The target is the molybdopterin synthase sulfur carrier subunit from Actinomycetes.

Target sequence: MAAPAVTVRYFAGARAAAGVDTETRTAGTLAELVEQVVAAHGERLERVLTACSFLVDGTQTRDRSLKLQPGVVVDVLPPFAGG

Starting antibody Fv, numbered sequentially along each chain: VH: QVQLPESGPRLVKPSETLSLTCSVSGESISGDLALWTWIRQHPGKGLEWIGNIELGEPPNYSPSLKTRLTISIDTSKNQFYLRLNSATAADTAVYYCARTKYIPDYEDNSYERDAVWGQGTTVTVSS VL: DIVMTQSPLSLPVTPGEPASISCRSSQSLLDEFGGTYFDWYLQKPGQSPQLLIYLVSNRASGVPDRFSGSGSGTYFTLKISRVEAEDVGVYYCMQSIQIPYTFGQGTKVEIK

Folding the sequences together gives this model.
Amino acid sequence: MAAPAVTVRYFAGARAAAGVDTETRTAGTLAELVEQVVAAHGERLERVLTACSFLVDGTQTRDRSLKLQPGVVVDVLPPFAGG
Amino acid sequence: QVQLPESGPRLVKPSETLSLTCSVSGESISGDLALWTWIRQHPGKGLEWIGNIELGEPPNYSPSLKTRLTISIDTSKNQFYLRLNSATAADTAVYYCARTKYIPDYEDNSYERDAVWGQGTTVTVSS
Amino acid sequence: DIVMTQSPLSLPVTPGEPASISCRSSQSLLDEFGGTYFDWYLQKPGQSPQLLIYLVSNRASGVPDRFSGSGSGTYFTLKISRVEAEDVGVYYCMQSIQIPYTFGQGTKVEIK
């Protein structure tokens, strides 16, 4: 079965680490998506992803086994600071 | 509009536990991208960060308080808590709760920060 | 712990004139991904602190554009282009790059 096409948007430090603002990937779960973007963009992004927040269609998730629907948007945000 | 009233005993005896509640109104404590913080201000002094918590994550504590400190969330009551064991006179302060939220800006892939503080509650630790 | 040192600690001002507050950190507040974890807060008389500037230069919601922040690394400045009477209070800088997060001593701004 073909994995769904999803859009990834990188914010702030995650954008700097990925070297792109937005890209399309083909992944069935958030975990698969994370593996793909680490393979594509390298260790700097991998380090950011250990502390980042994920939004899937605007809703925060920590469940990397979450199934991704076709056309879903995944936002990668740096960790909270201050407060 | 969001409000964060702090409540709890105003007088705590030495060696007893200081316990405070931050009640969240006008939004859900389960909302995304939110950080829940306790800060205190000693009489005539500046601000001291105590610790914070994000729902679903372990709390972060100031190292000087860590061995006596618990911060927790109760989503069913829409509240979060400060518990400081073995209180001393040095714990006398105004205690504030605060919420910081990240707000994504999709036009330039940046984010804004929104912060709300409670009104503060004075706790005196004295015999 | 990162020590945050504000200057001046007391700042008498005349309405309509500019004002400037500086803050120095004992260590760099820049992380490896380009974020600089430095904020300004204002505590008006009888009120709770409120966020004024976050991440060096970004104004919080509802903060007038007469407030601006700048700096990098270990040295930061808050400027008020034209002070108004409502700007009185104690200004605190804060770092949040490492635990414990720490505040400066405060700068008391008052009308002279």

All structures and effects reported here come from computational prediction, and none has been measured.

The binder is altered by heavy-chain Glu54Lys/Ser110Asp, and its predicted grip on the target loosens. In CDR-H2, Glu54 forms a salt bridge with target Arg62, hydrogen-bonds to Gln60 and rests against Phe80. Lysine loses these contacts and only grazes Pro79, plausibly because Arg62 repels its positive charge. Position 110, in CDR-H3, stays peripheral as aspartate.

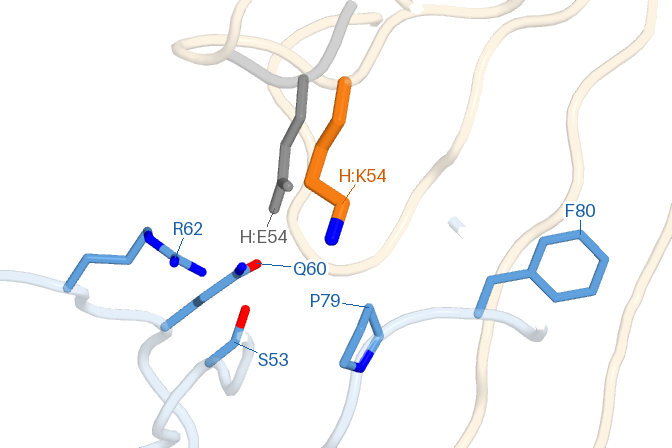
Heavy-chain Glu54Lys near target Gln60, Arg62, Pro79 and Phe80, with the old side chain gray, the new one orange and target residues blue. Dashes in these pictures mark polar contacts in a single prediction; some don't hold up in repeat predictions, and the text doesn't count them.

Following heavy-chain Leu35Ile/Ser110Arg/Arg113Lys and light-chain Glu32Asp, the complex shows impaired predicted binding. Leu35 in CDR-H1 lies against target Phe80, which the differently branched isoleucine hardly reaches. Lys113 drops the hydrogen bond from Arg113 to the target Ala81 backbone, and Arg110 adds little contact. Light-chain Asp32 keeps the salt bridge to target Arg47, so the heavy-chain edits are the likelier causes.

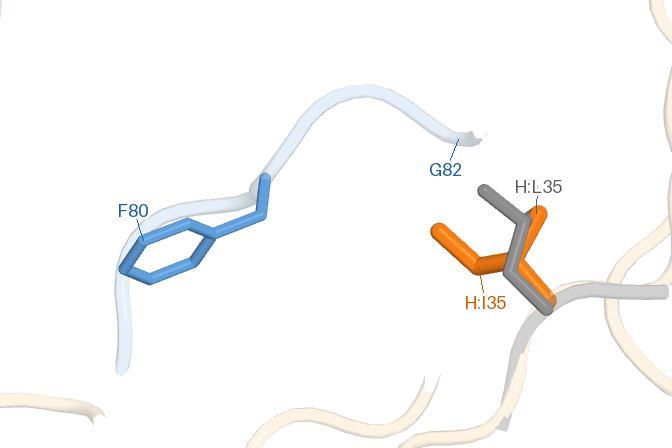
Heavy-chain Leu35Ile beside target Phe80 and Gly82.

Swapped into the current lead, still the starting design, heavy-chain Leu33Phe/Arg113Lys weakens modelled binding. Leu33 in CDR-H1 sits on target Leu55, Leu77 and Phe80, and its backbone hydrogen-bonds to Gln60. Phenylalanine holds only the leucines, suggesting that the ring fits this hydrophobic patch less well. Lys113 bonds to the target backbone at Gly83 instead of Ala81, and heavy-chain Glu54 loses its salt bridge.

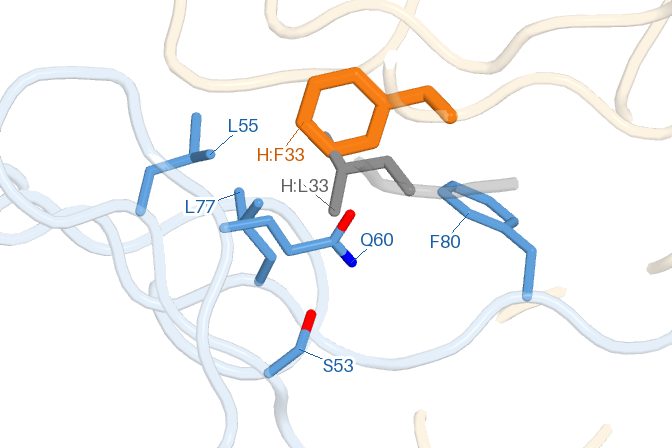
Heavy-chain Leu33Phe among target Leu55, Gln60, Leu77 and Phe80.

Heavy-chain Tyr102Met with light-chain Tyr101Trp tightens the predicted grip. In CDR-H3, methionine gives up the tyrosine's hydrogen bonds to the backbone of target Pro79 and Ala81, but settles against both Pro78 and Phe80. In CDR-L3, tryptophan covers target Ala81, whereas tyrosine only brushed Gly82. Added nonpolar contact with the target's C-terminal tail probably outweighs the lost bonds, though neither edit is tested alone. This variant becomes the current lead.

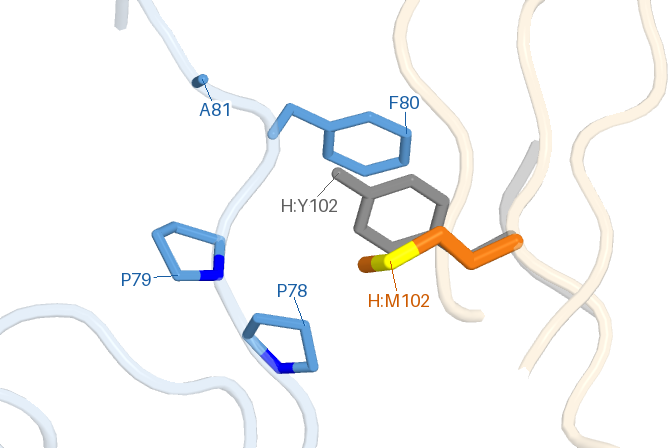
Heavy-chain Tyr102Met alongside target Pro78, Pro79, Phe80 and Ala81.

Following heavy-chain Glu57Asp/Pro104Val/Ser110Ile and light-chain Tyr37Leu, predicted binding is severely impaired. In the current lead, Glu57 pairs with target Arg62, Pro104 lies on Phe11 and Leu77, and Tyr37 meets Ala81. Removing the proline could make CDR-H3 less rigid, but the variant yields no reliable binding geometry, so the loss cannot be traced to particular contacts.

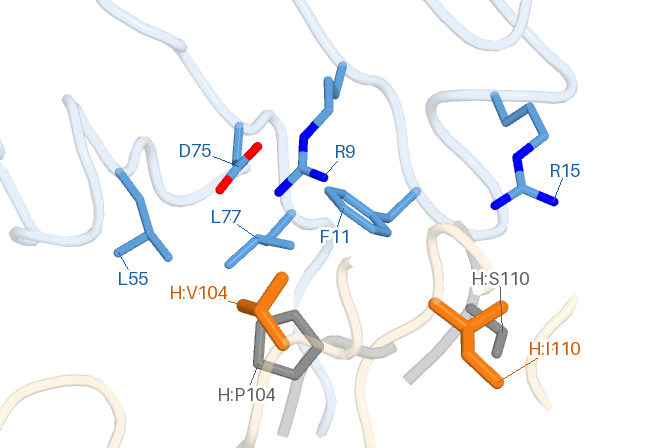
Heavy-chain Pro104Val/Ser110Ile with target Arg9, Phe11, Arg15 and Leu77.

Introduced into the current lead, heavy-chain Tyr106Asn/Asp108Glu/Asn109Trp with light-chain Ile99Asn sharply reduces computed binding. Tyr106 spans target Arg9, Phe11 and Asp75 and hydrogen-bonds to the last, whereas asparagine only bonds to Arg9. Trp109 makes broad contact but loses the hydrogen bonds from Asn109 to the backbone of target Tyr10, Ala12 and Asp21. Glu108 drops a backbone bond to target Arg15, and position 99 has no stable contact. Bulk appears not to compensate for a disrupted CDR-H3 fit.

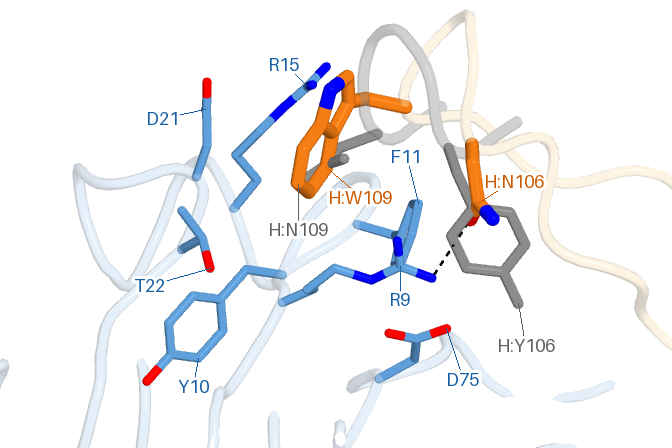
Heavy-chain Asn109Trp/Tyr106Asn with target Arg9, Tyr10, Phe11, Arg15, Asp21 and Asp75.

The binder is altered by heavy-chain Leu33Asp/Asn60Thr/Thr100Ser/Asn109Asp, and its modelled grip becomes far looser. Asp33 brings a charge to the hydrophobic patch and scarcely meets target Leu55. Asp109 trades the asparagine's contacts for a backbone bond to target Arg15; its carboxylate cannot donate hydrogen bonds and may be repelled by Asp21. Ser100 preserves contact with target Phe80 and position 60 makes no lasting contact, which points to the aspartates.

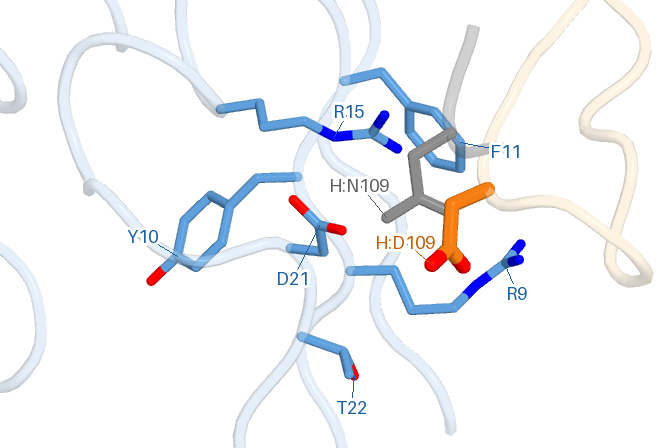
Heavy-chain Asn109Asp near target Tyr10, Phe11, Arg15 and Asp21.

Following heavy-chain Leu33Ile/Thr100Arg/Tyr106Phe/Tyr111Met, the complex is predicted to bind much more weakly. Ile33 leaves target Leu55 for Gln60, Thr61, Arg62 and Phe80, while neighbouring heavy-chain Asp32 loses Gln60. Arg100 largely gives up target Phe80, Phe106 lacks the hydroxyl that bonded to Asp75, and Met111 keeps Pro78 but moves from Ala12 to Phe11 and Leu77. These substitutions seem to shift the fit across several loop positions at once.

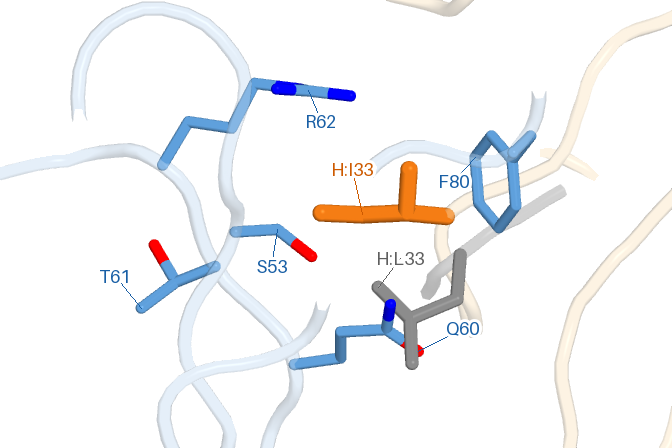
Heavy-chain Leu33Ile near target Gln60, Thr61, Arg62 and Phe80, with the old binder laid onto the new pose.

Placed in the current lead, heavy-chain Leu33Arg/Arg113Tyr with light-chain Tyr37Phe/Ile99Glu greatly impairs predicted binding. Arg33 finds hydrogen bonds to target Ser53 and the Pro78 backbone but abandons Leu55. Heavy-chain Asp32 also loses target Gln60, and Glu54 its salt bridge. Tyr113 gains target Ala81, Phe37 retains it, and Glu99 stays unengaged. Disturbance around position 33 may cost more than the new bonds return.

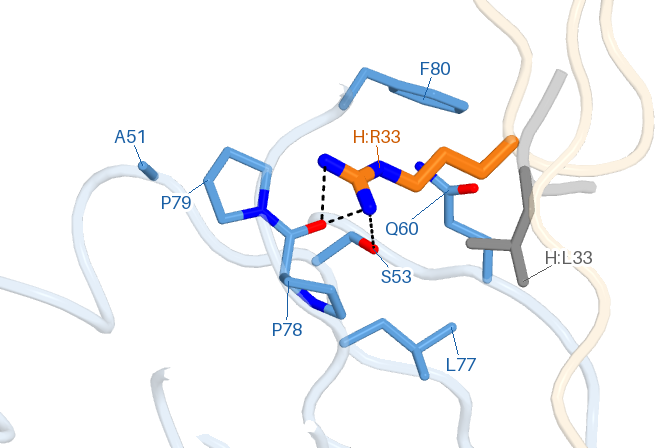
Heavy-chain Leu33Arg with target Ser53, Gln60, Pro78 and Phe80.

Heavy-chain Ser110Arg with light-chain Phe33Gln/Tyr37Lys/Ile99Val loosens the expected grip considerably. In CDR-L1, Phe33 covers target Gly13 and the helical residues Arg44, Arg47 and Val48. Glutamine leaves the arginines for Pro78 and Pro79, and adjacent light-chain Glu32 loses its backbone bond to Arg44. Lys37 only skims the tail, while positions 110 and 99 remain marginal. Loss of the aromatic surfaces is a plausible cause.

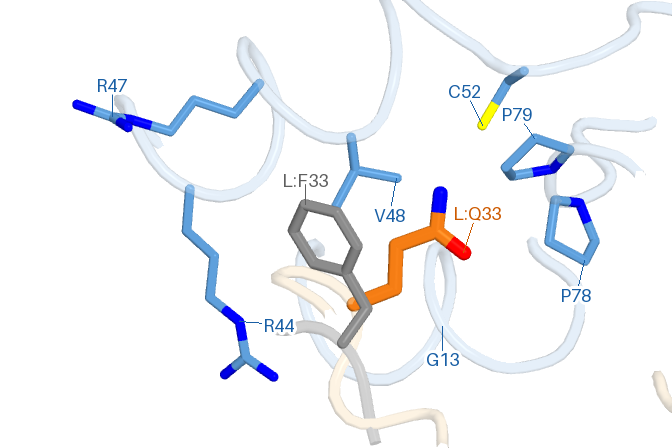
Light-chain Phe33Gln among target Gly13, Arg44, Arg47, Val48, Pro78 and Pro79.

Following heavy-chain Glu57Leu/Asn109Gly, predicted binding is essentially unchanged. Leu57 loses the salt bridge to target Arg62 but still lies against it. Gly109 sheds all the side-chain contacts yet keeps the backbone-to-backbone bond with target Ala12, which both tryptophan and aspartate lost. That bond may matter more than the asparagine side chain, although the edits could also offset each other. Neither is carried forward from this variant.

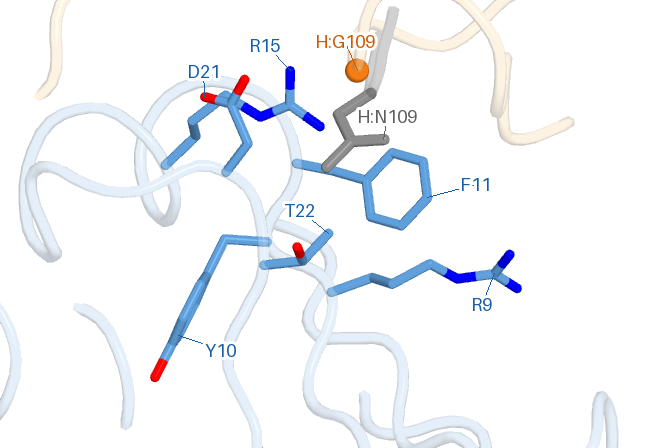
Heavy-chain Asn109Gly near target Tyr10, Phe11, Arg15 and Asp21.

Swapped into the current lead, heavy-chain Ala34Leu/Glu54Gln boosts predicted binding. Gln54 stays on target Phe80 without the Arg62 salt bridge, and Leu34, like alanine, only borders Phe80. The contacts do not explain the gain. They do suggest that the salt bridge is dispensable, and that the earlier lysine's problem was its positive charge or lost packing. Both edits enter the current lead.

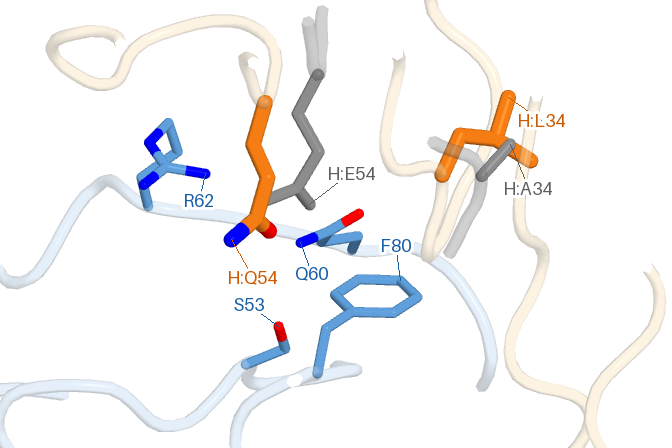
Heavy-chain Glu54Gln/Ala34Leu with target Gln60, Arg62 and Phe80.

The binder is altered by heavy-chain Asp32Asn/Gln54Glu/Glu57Leu/Ser110Gly, and its computed grip tightens. Asn32 keeps the hydrogen bond to the target Gln60 backbone, adds one to Gly58 and exchanges Thr59 contact for Leu55. Unlike aspartate, its amide can donate to a backbone carbonyl, which may suit this loop. The salt bridge to target Arg62 returns at position 54 as it disappears at 57, and Gly110 remains peripheral. The edits share the credit, and the variant becomes the current lead.

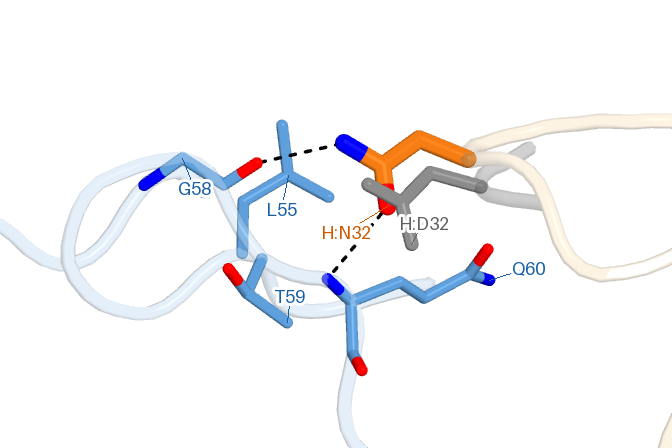
Heavy-chain Asp32Asn beside target Leu55, Gly58, Thr59 and Gln60.

Following heavy-chain Leu33Phe/Tyr111Trp, modelled binding is strongly impaired. Phe33 keeps target Gln60 and Leu77 but loses Leu55, and Trp111 keeps Pro78 but loses Ala12. Nearby, heavy-chain Asn109 forfeits its hydrogen bonds to target Tyr10, Ala12 and Asp21. The larger rings may push the loops out of position.

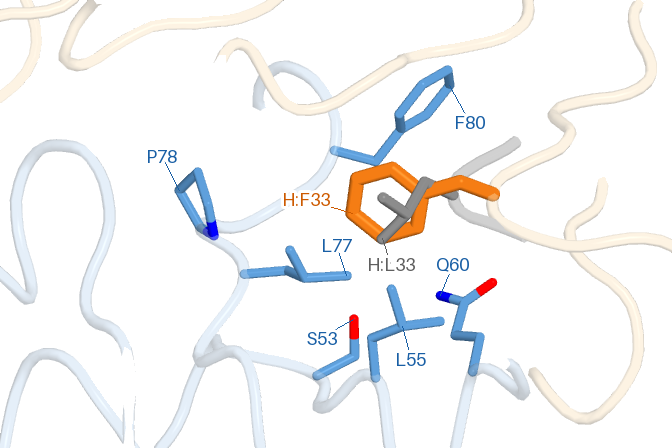
Heavy-chain Leu33Phe among target Leu55, Gln60, Leu77 and Phe80.

Introduced into the current lead, heavy-chain Leu35Ile/Gly110Arg reduces predicted binding. Ile35 maintains contact with target Phe80 this time, while Arg110 comes close to target Arg15. Repulsion between like charges is a reasonable explanation, though Leu35Ile is never tested without an arginine at position 110.

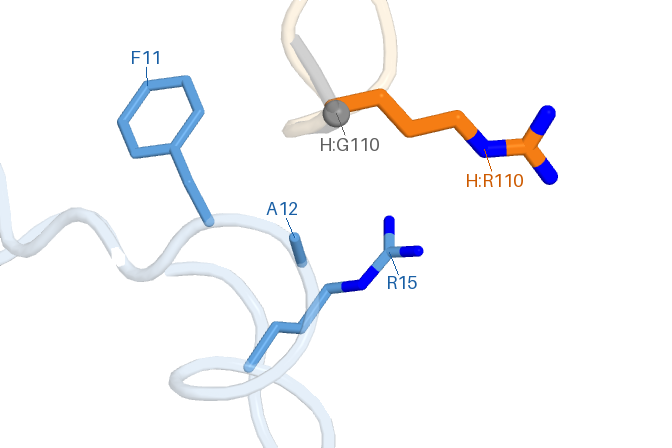
Heavy-chain Gly110Arg near target Phe11, Ala12 and Arg15.

Light-chain Glu32Gln/Ile97Gln leaves the expected grip about as it was. Gln32 loses the salt bridge to target Arg47 and the backbone bond to Arg44, while Gln97 touches Gly82 as isoleucine did. New hydrogen bonds from light-chain Asp31 and Tyr37 to the backbone of target Gly83 and Pro79 may compensate. The current lead is retained.

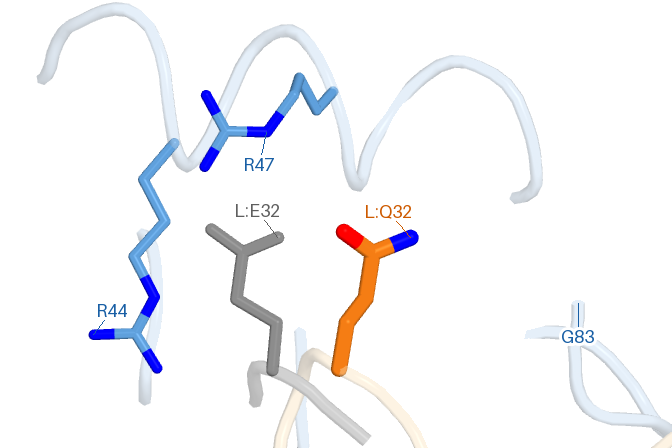
Light-chain Glu32Gln with target Arg44, Arg47 and Gly83.

The best design overall carries heavy-chain Asp32Asn/Ala34Leu/Glu57Leu/Tyr102Met/Ser110Gly and light-chain Tyr101Trp, with heavy-chain position 54 back at glutamate. It has a confidently modelled interface and is predicted to bind far better than the start.

Final sequence: VH: QVQLPESGPRLVKPSETLSLTCSVSGESISGNLLLWTWIRQHPGKGLEWIGNIELGLPPNYSPSLKTRLTISIDTSKNQFYLRLNSATAADTAVYYCARTKMIPDYEDNGYERDAVWGQGTTVTVSS VL: DIVMTQSPLSLPVTPGEPASISCRSSQSLLDEFGGTYFDWYLQKPGQSPQLLIYLVSNRASGVPDRFSGSGSGTYFTLKISRVEAEDVGVYYCMQSIQIPWTFGQGTKVEIK

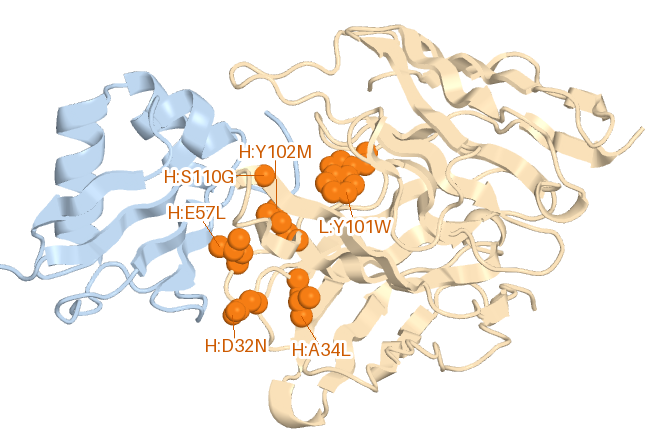
The whole final complex, with the target pale blue, the binder pale orange and side chains that differ from the start as orange spheres.

The predictions favor close, largely nonpolar coverage of target Phe11, Leu55, Leu77 and the tail from Pro78 onward. Heavy-chain Leu33, Leu35, Thr100, Met102, Pro104, Tyr106 and Tyr111 supply it, with light-chain Tyr37 and Trp101 on the tail and Phe33 against the helix bearing Arg44 and Val48. Around this core, the favored features are an amide at heavy-chain position 32 facing the target Gly58–Gln60 backbone, the Tyr106 hydroxyl facing Asp75, and asparagine or glycine at position 109, preserving the backbone bond to Ala12. Individual salt bridges to target Arg62 and Arg47 appear replaceable.

Because edits always come in groups, the cautions are inferences. Every variant that replaces heavy-chain Leu33, Tyr106 or Tyr111, or light-chain Tyr37, is predicted to bind more weakly. The predictions also disfavor lysine at heavy-chain position 54 near target Arg62, tryptophan or aspartate at 109, and bulky or charged side chains at 110 near target Arg15.